# Fitting a minibinder to a Cellulophaga lipocalin-like protein

The target was a lipocalin-like domain-containing protein from Cellulophaga, possibly a single domain of it. The site comprised an exposed β-strand edge, the sheet surface beside it and nearby loops.

Target sequence: MKKLLLILFAVVLTTSCSKNESSAIVGTWSSDFSVSFEGQEEQSSKDEWKFDSDKMGTFKKFTNGDLKSSTTFTWSQSGEKYTVEYVEGRSNDVFKIVKVAGYTTLEDSNGYTAAIKE

Starting minibinder, 73 residues: MKVRYRYTFYELEIEFDGEKFTATVTPRYPLLDPNAPPPKPPNEEWMRRNIQRFILLNQKEILEELKKAKAAQ

The two are predicted to dock like this:
């Protein structure tokens, strides 16, 4: 009787934990700007983080709509902090999700907005 | 809606459409010859990078000011 209850409890706990793949960080976040001097063509720059539910992601940089670089990263969460470890070319980032003026944003370790959720 | 900031001898007008920030840069002082082209900044690329950095460093404040401007319509 007690062994059956422990087995059922363990099975229920296992099935109840199956939803842990959904994280608030999953999705696409971007920092997208254009600058136009009077009488000249505008120029734009975009940084894009795509967080996947498998703890992987892709970071891309665009200039004037053209892909200039792409790298993969891994991510992990500890409390409200998300650590991003890039495979190459970029130092780790630590983000928090912060609501600003009705937008969901990533805040970096210096307190600046790094991206806004798409 | 737009917000305006002083940036050296220029004025920045900044908009946000829910995804992209757009900044328009205009001279703050009149030209001696109204038919002359506006003075070029000493290094346009450096100035563009500094304007992008200004927006990035102040995104919270810019978004709040744009929200205030919308509420005042």
């Amino acid at each position: 009787m007690k062994k059956l209850l422990l087995i059922l409890f363990a099975v229920v706990l296992t099935t109840s934990c199956s939803k842990n793949e959904s994280s608030a960080i999953v999705g696409t976040w971007s920092s997208d700007f254009s600058v136009s001097f009077e009488g000249q063509e505008e120029q734009s720059s975009k940084d894009e983080w795509k967080f996947d539910s498998d703890k992987m992601g892709t970071f891309k940089k665009f200039t004037n709509g053209d892909l200039k670089s792409s790298t993969t990263f891994t991510w992990s969460q500890s409390g409200e902090k998300y650590t991003v470890e890039y495979v190459e070319g970029r130092s780790n980032d630590v983000f928090k999700i912060v609501k600003v003026a009705g937008y969901t944003t990533l805040e970096d370790s210096n307190g600046y907005t790094a991206a806004i959720k798409e | 809606m737009k917000v305006r900031y002083r940036y050296t001898f220029y004025e920045l007008e900044i908009e946000f459409d829910g995804e992209k920030f757009t900044a328009t840069v205009t001279p703050r002082y009149p030209l001696l010859d109204p038919n002359a082209p506006p003075p070029k900044p000493p290094n346009e690329e450096w100035m563009r990078r500094n304007i992008q950095r200004f927006i990035l460093l102040n995104q919270k404040e810019i978004l709040e000011e744009l929200k205030k401007a919308k509420a005042a319509q």

The binder's third strand paired with the target's edge, F21, A23 and V25 making backbone hydrogen bonds along target D32, S34, S36 and E38. Its helix lay across target F37, V35 and F33 and continued toward V100 and Y103. All structures and outcomes here were computed, and none was measured experimentally. Each trial edited the working design, the best sequence up to that point.

## 1. I55L

The helix edit I55L was predicted to be deleterious. Binder I55 had rested against target F33, whereas the leucine variant could not be placed reliably on the target. Both residues are hydrophobic and equal in size, differing in where they branch, and the contacts did not explain the loss.

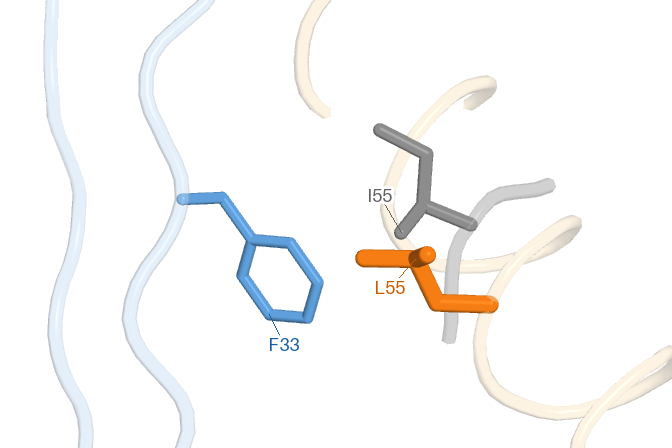
I55L on the earlier design's pose beside target F33, with the old side chain gray, the new one orange and the target residue blue. In every panel, a dashed line is a polar contact in that particular model; some don't hold up in repeat predictions, and the text doesn't count them.

## 2. K20G + V25G

Introducing two glycines, K20G + V25G, was predicted to be deleterious. Loop residue K20 had touched target D32 and S34 and formed a salt bridge with target E42, while V25 had paired with the target strand and packed against its S36 and F37. No dependable complex emerged. Lost side chains and a looser backbone could both have contributed, and neither edit could be singled out.

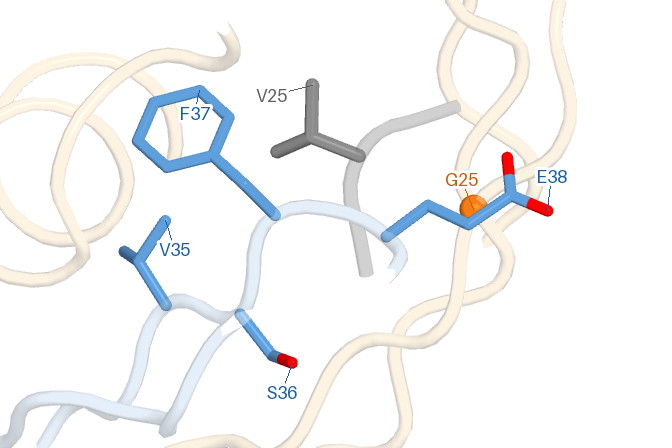
V25G overlaid on the earlier pose, with target V35, S36, F37 and E38.

## 3. E19K

The charge reversal E19K was predicted to be strongly beneficial. In this binder loop, glutamate had sat close to another negative charge, target E118. Lysine instead packed against E118 and formed a salt bridge with it, so the gain probably came from turning repulsion into attraction. E19K entered the working design.

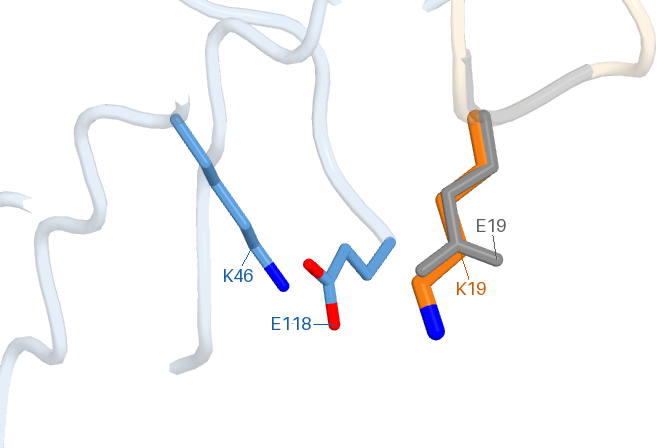
E19K with target K46 and E118.

## 4. Q52F

In the helix, Q52F was predicted to be strongly beneficial. Glutamine had contacted only target F33; phenylalanine also reached target V35, Q43, S44 and S45. The ring plausibly covered this stretch of sheet better than a flexible polar amide could. Packing around target F37 shifted too, with binder Y10, P27 and P42 engaging it as E44 and R48 let go. Q52F was carried forward alongside E19K.

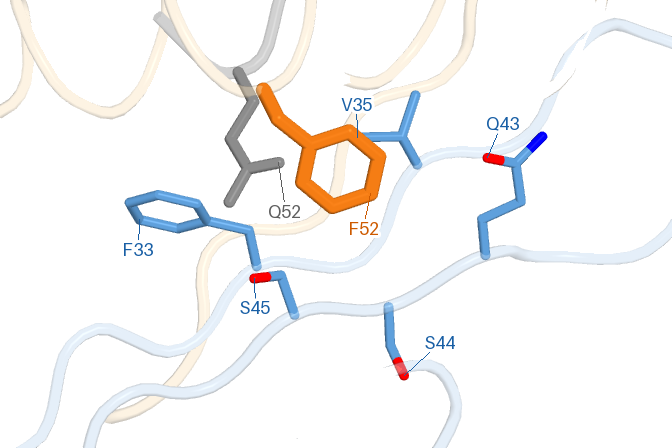
Q52F among target F33, V35, Q43, S44 and S45.

## 5. T26R + M47Y

Together, T26R + M47Y were predicted to be deleterious. Both positions kept their partners, target E38 for strand residue 26 and target F37 for helix residue 47, but the arginine gained no salt bridge. Binder P27 and P42 lost touch with F37. The bulkier tyrosine may have disturbed that cluster, although its effect was not isolated.

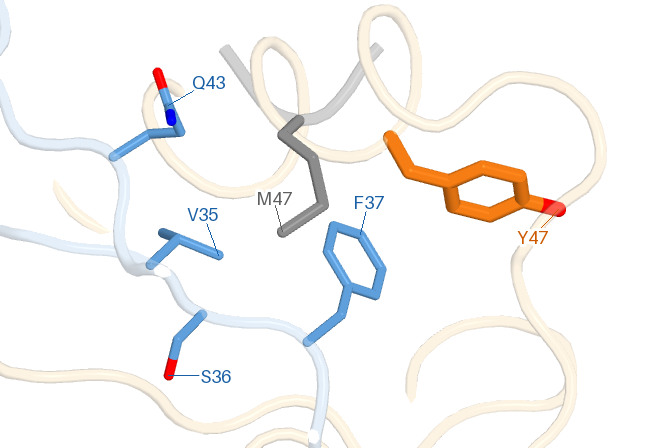
M47Y with target V35, S36, F37 and Q43.

## 6. P27M

P27M, in the third strand, was predicted to be strongly deleterious. The proline had been one of the residues surrounding target F37, and with methionine the binder had no convincing placement. Proline's compact ring and restricted backbone may have supplied a shape that a long, flexible side chain could not.

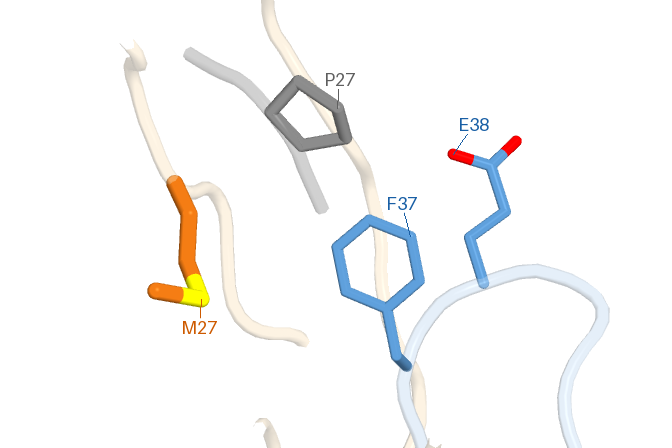
P27M superposed on the earlier pose near target F37 and E38.

## 7. F21M

The prediction for F21M was strongly deleterious. Binder F21 had hydrogen-bonded through its backbone to target D32 and S34 while its ring met target F33 and I116. The variant gave no trustworthy arrangement. Since methionine can make the same backbone bonds, the aromatic ring was probably helping to hold the strand in place.

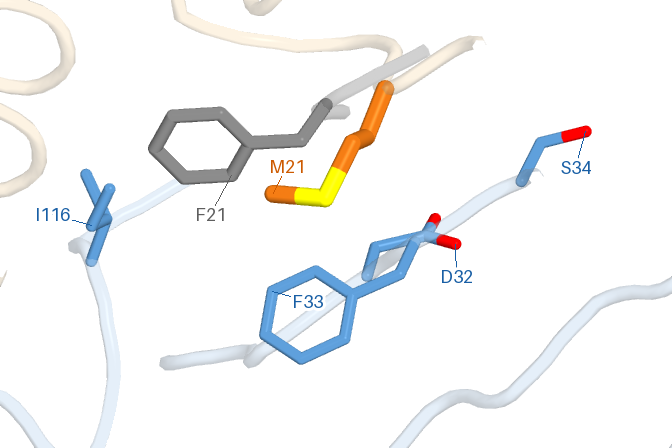
F21M on the earlier pose, with target D32, F33, S34 and I116.

## 8. E44D + I55K

The helix pair E44D + I55K was predicted to be strongly deleterious. E44 had touched target Q43 and hydrogen-bonded to target N64, and I55 had lain against target F33. Neither replacement held a consistent contact, and the binder sat differently. Aspartate's shorter reach and lysine's charge beside a hydrophobic patch were both plausible causes.

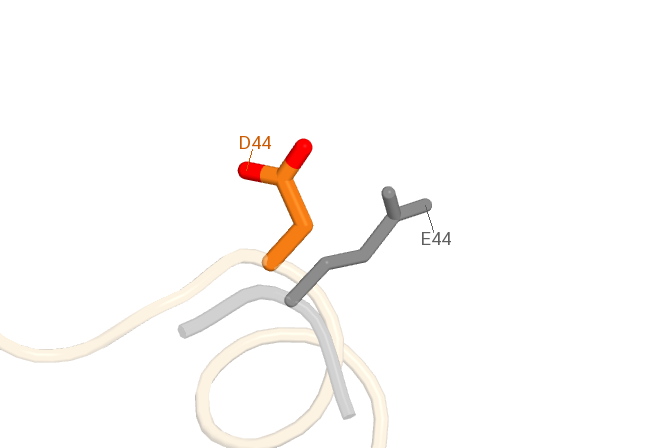
E44D with the old binder laid onto the new pose and no target residue near enough to draw.

## 9. K20R

K20R was predicted to be neutral. Arginine preserved the packing against target D32 and S34, while the salt bridge moved from target E42 to D32. One ion pair apparently served about as well as the other, and the working design kept lysine.

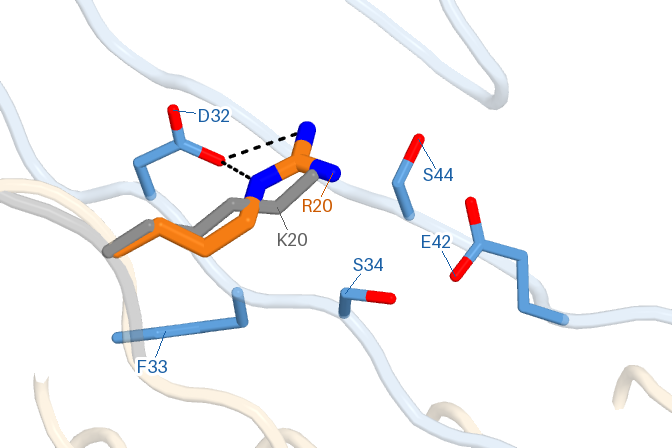
K20R with target D32, F33, S34, E42 and S44.

## 10. I55V

Shortening the side chain with I55V was predicted to be neutral. Valine, β-branched like isoleucine, still contacted target F33, suggesting that the extra carbon added little here. The edit was not retained.

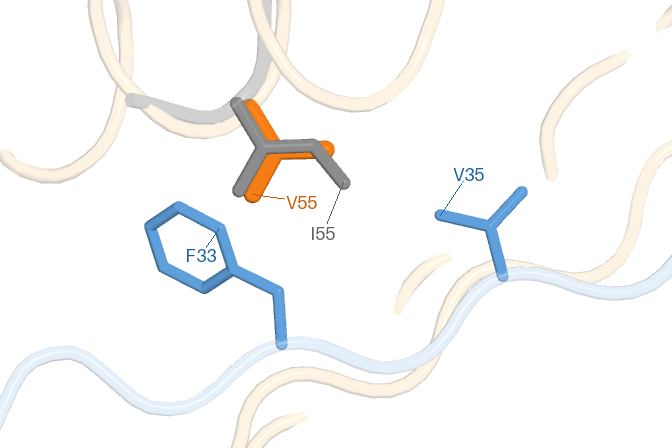
I55V beside target F33 and V35.

## 11. M47S

M47S was predicted to be deleterious. Serine still touched target F37, but binder P27, P41 and P42 all lost that ring, and new contacts, including a hydrogen bond from binder E44 to target Q40, did not compensate. As the tyrosine-containing variant had also shed proline contacts, methionine may have had the right size and flexibility to support this cluster.

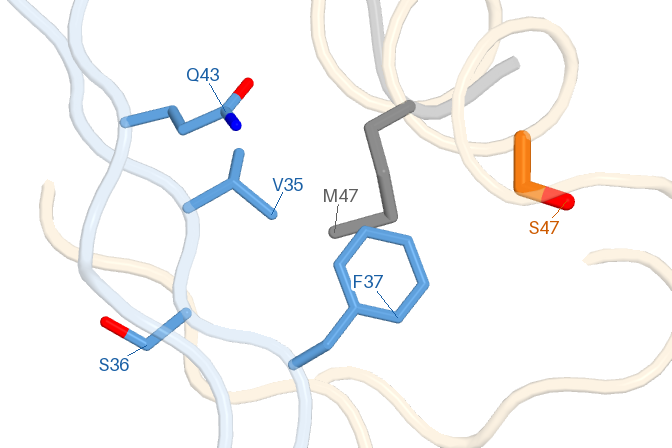
M47S with target V35, S36, F37 and Q43.

## 12. P41Y

In the loop before the helix, P41Y was predicted to be deleterious. Proline had contacted target F37 and Q40, whereas tyrosine kept only F37. Losing Q40, perhaps together with some loop rigidity, could account for the decline.

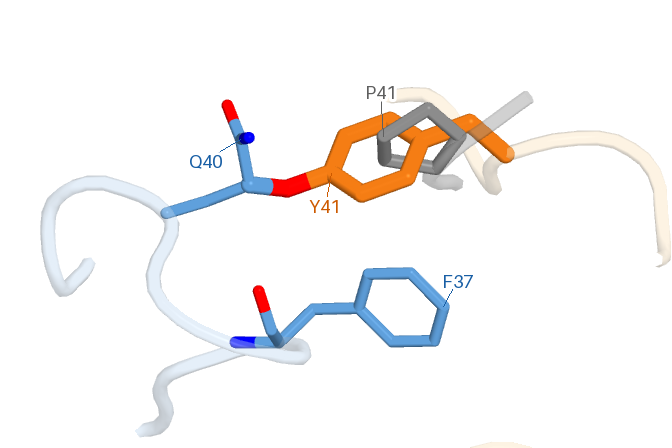
P41Y beside target F37 and Q40.

## 13. K19F + R48G

The combination K19F + R48G was predicted to be strongly deleterious. K19, though near the like-charged target K46, had formed the salt bridge with target E118. R48 had hydrogen-bonded to target N64 and the backbone of target S44. Neither replacement could supply those side-chain interactions, and the binder's position became uncertain. Glycine may also have weakened the helix, but the two edits' effects could not be separated.

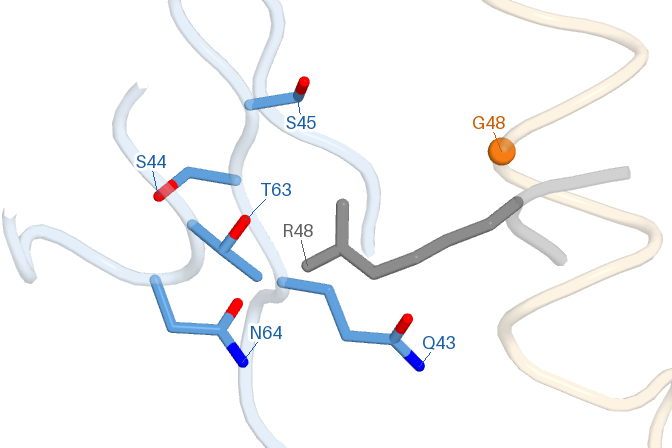
R48G overlaid on the earlier pose, with target Q43, S44, S45, T63 and N64.

## 14. Q59L

Further along the helix, Q59L was predicted to be strongly deleterious. Leucine retained glutamine's packing against target F33 and T113 and added target I116, but lost the hydrogen bond to the T113 backbone. That polar interaction seemingly mattered more than the extra hydrophobic contact; covering a backbone group without giving it a partner is generally costly.

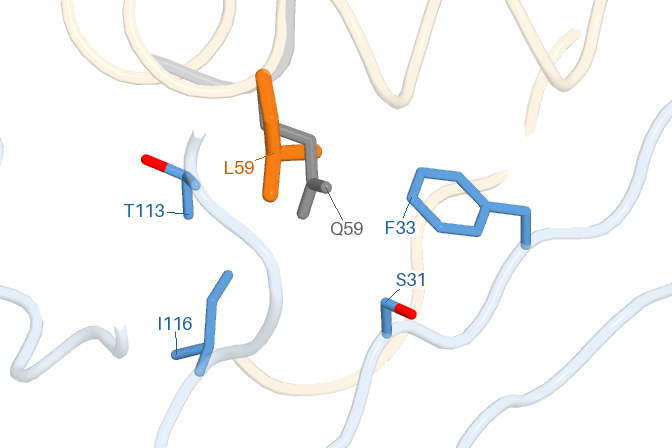
Q59L among target S31, F33, T113 and I116.

## 15. F16I

For F16I, in the second strand, the predicted effect was strongly deleterious. Phenylalanine had leaned against target Y103 and I116, and the isoleucine variant found no well-defined position. A shorter, branched side chain probably could not span the same surface, despite being hydrophobic.

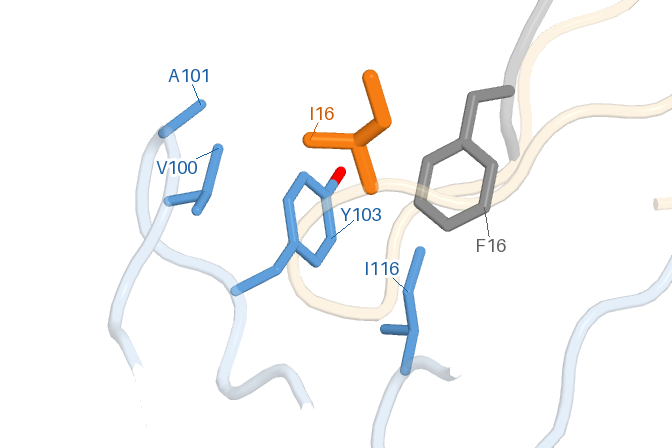
F16I on the earlier pose, with target V100, A101, Y103 and I116.

## 16. F52A

Removing the ring with F52A was predicted to be deleterious. Alanine reached only target F33, giving up V35, Q43, S44 and S45. Binder Y10, P27 and P42 left target F37 as E44 and R48 returned to it. This reversed the shift seen with Q52F, suggesting that the ring influenced how the wider interface was seated.

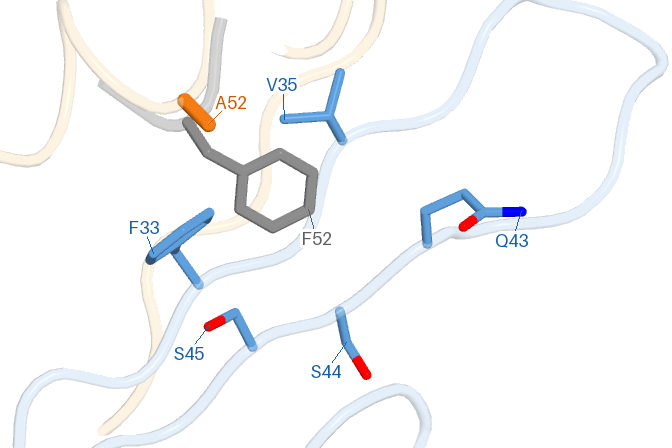
F52A with target F33, V35, Q43, S44 and S45.

## 17. T24I + I55L

T24I + I55L was predicted to be beneficial, and both edits joined the working design. Strand residue 24 only grazed target S36 before and after, and L55 met target F33 as isoleucine had. Elsewhere, binder Q59 gained a hydrogen bond to target S31, while binder K60 lost its salt bridge with target E107.

These contacts did not clearly explain the gain. I55L alone had been unfavorable in the starting design, so the difference could reflect T24I, the intervening E19K and Q52F edits, or their combination.

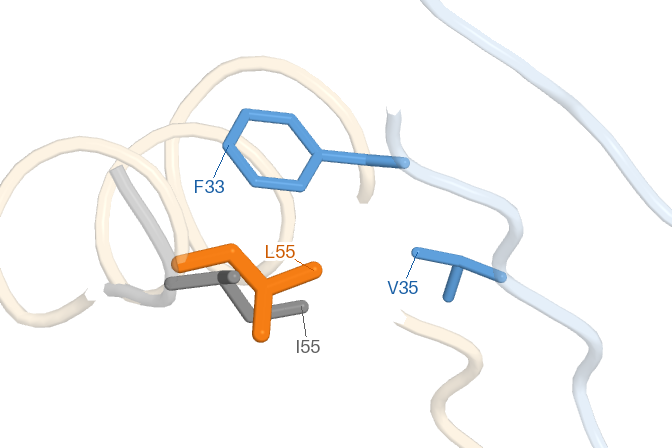
I55L beside target F33 and V35.

## The resulting design and the target's preferences

The best design overall carried E19K + T24I + Q52F + I55L. It was predicted to be far better than the start, with a confidently modelled interface.

Final sequence: MKVRYRYTFYELEIEFDGKKFTAIVTPRYPLLDPNAPPPKPPNEEWMRRNIFRFLLLNQKEILEELKKAKAAQ

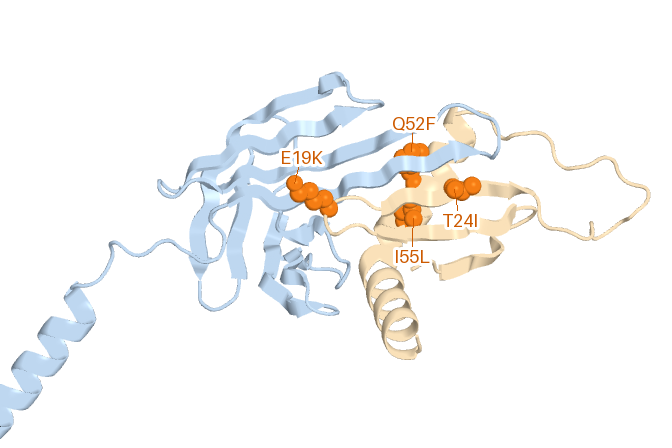
The whole final complex, with the target pale blue, the binder pale orange and side chains that differ from the start as orange spheres.

The predictions favored a binder that extended the target's sheet through positions 21, 23 and 25 and covered the adjacent hydrophobic surface with aromatic rings. Binder F16 suited target Y103 and I116, binder F21 suited target F33 and I116, and binder F52 spanned target F33, V35 and Q43 to S45. Around target F37, the preferred arrangement was a cluster of binder prolines at 27, 41 and 42, with methionine retained at 47. Position 55 accepted aliphatic residues against target F33, although leucine fared differently depending on context.

Polar preferences were just as specific. The models favored glutamine at 59, bonding to the target T113 backbone, and either lysine or arginine at 20. Lysine was preferred at 19 near target E118, although that salt bridge was not among the final model's main contacts. Binder E44 and R48, both bonding to target N64, appeared worth keeping, but the evidence came only from paired edits.

The predictions argued against an acidic residue facing target E118, smaller replacements for the interface phenylalanines, substitution of binder P27 or P41, and trading the Q59 hydrogen bond for hydrophobic contact. Less certainly, they also disfavored interface glycines and a charge at binder position 55.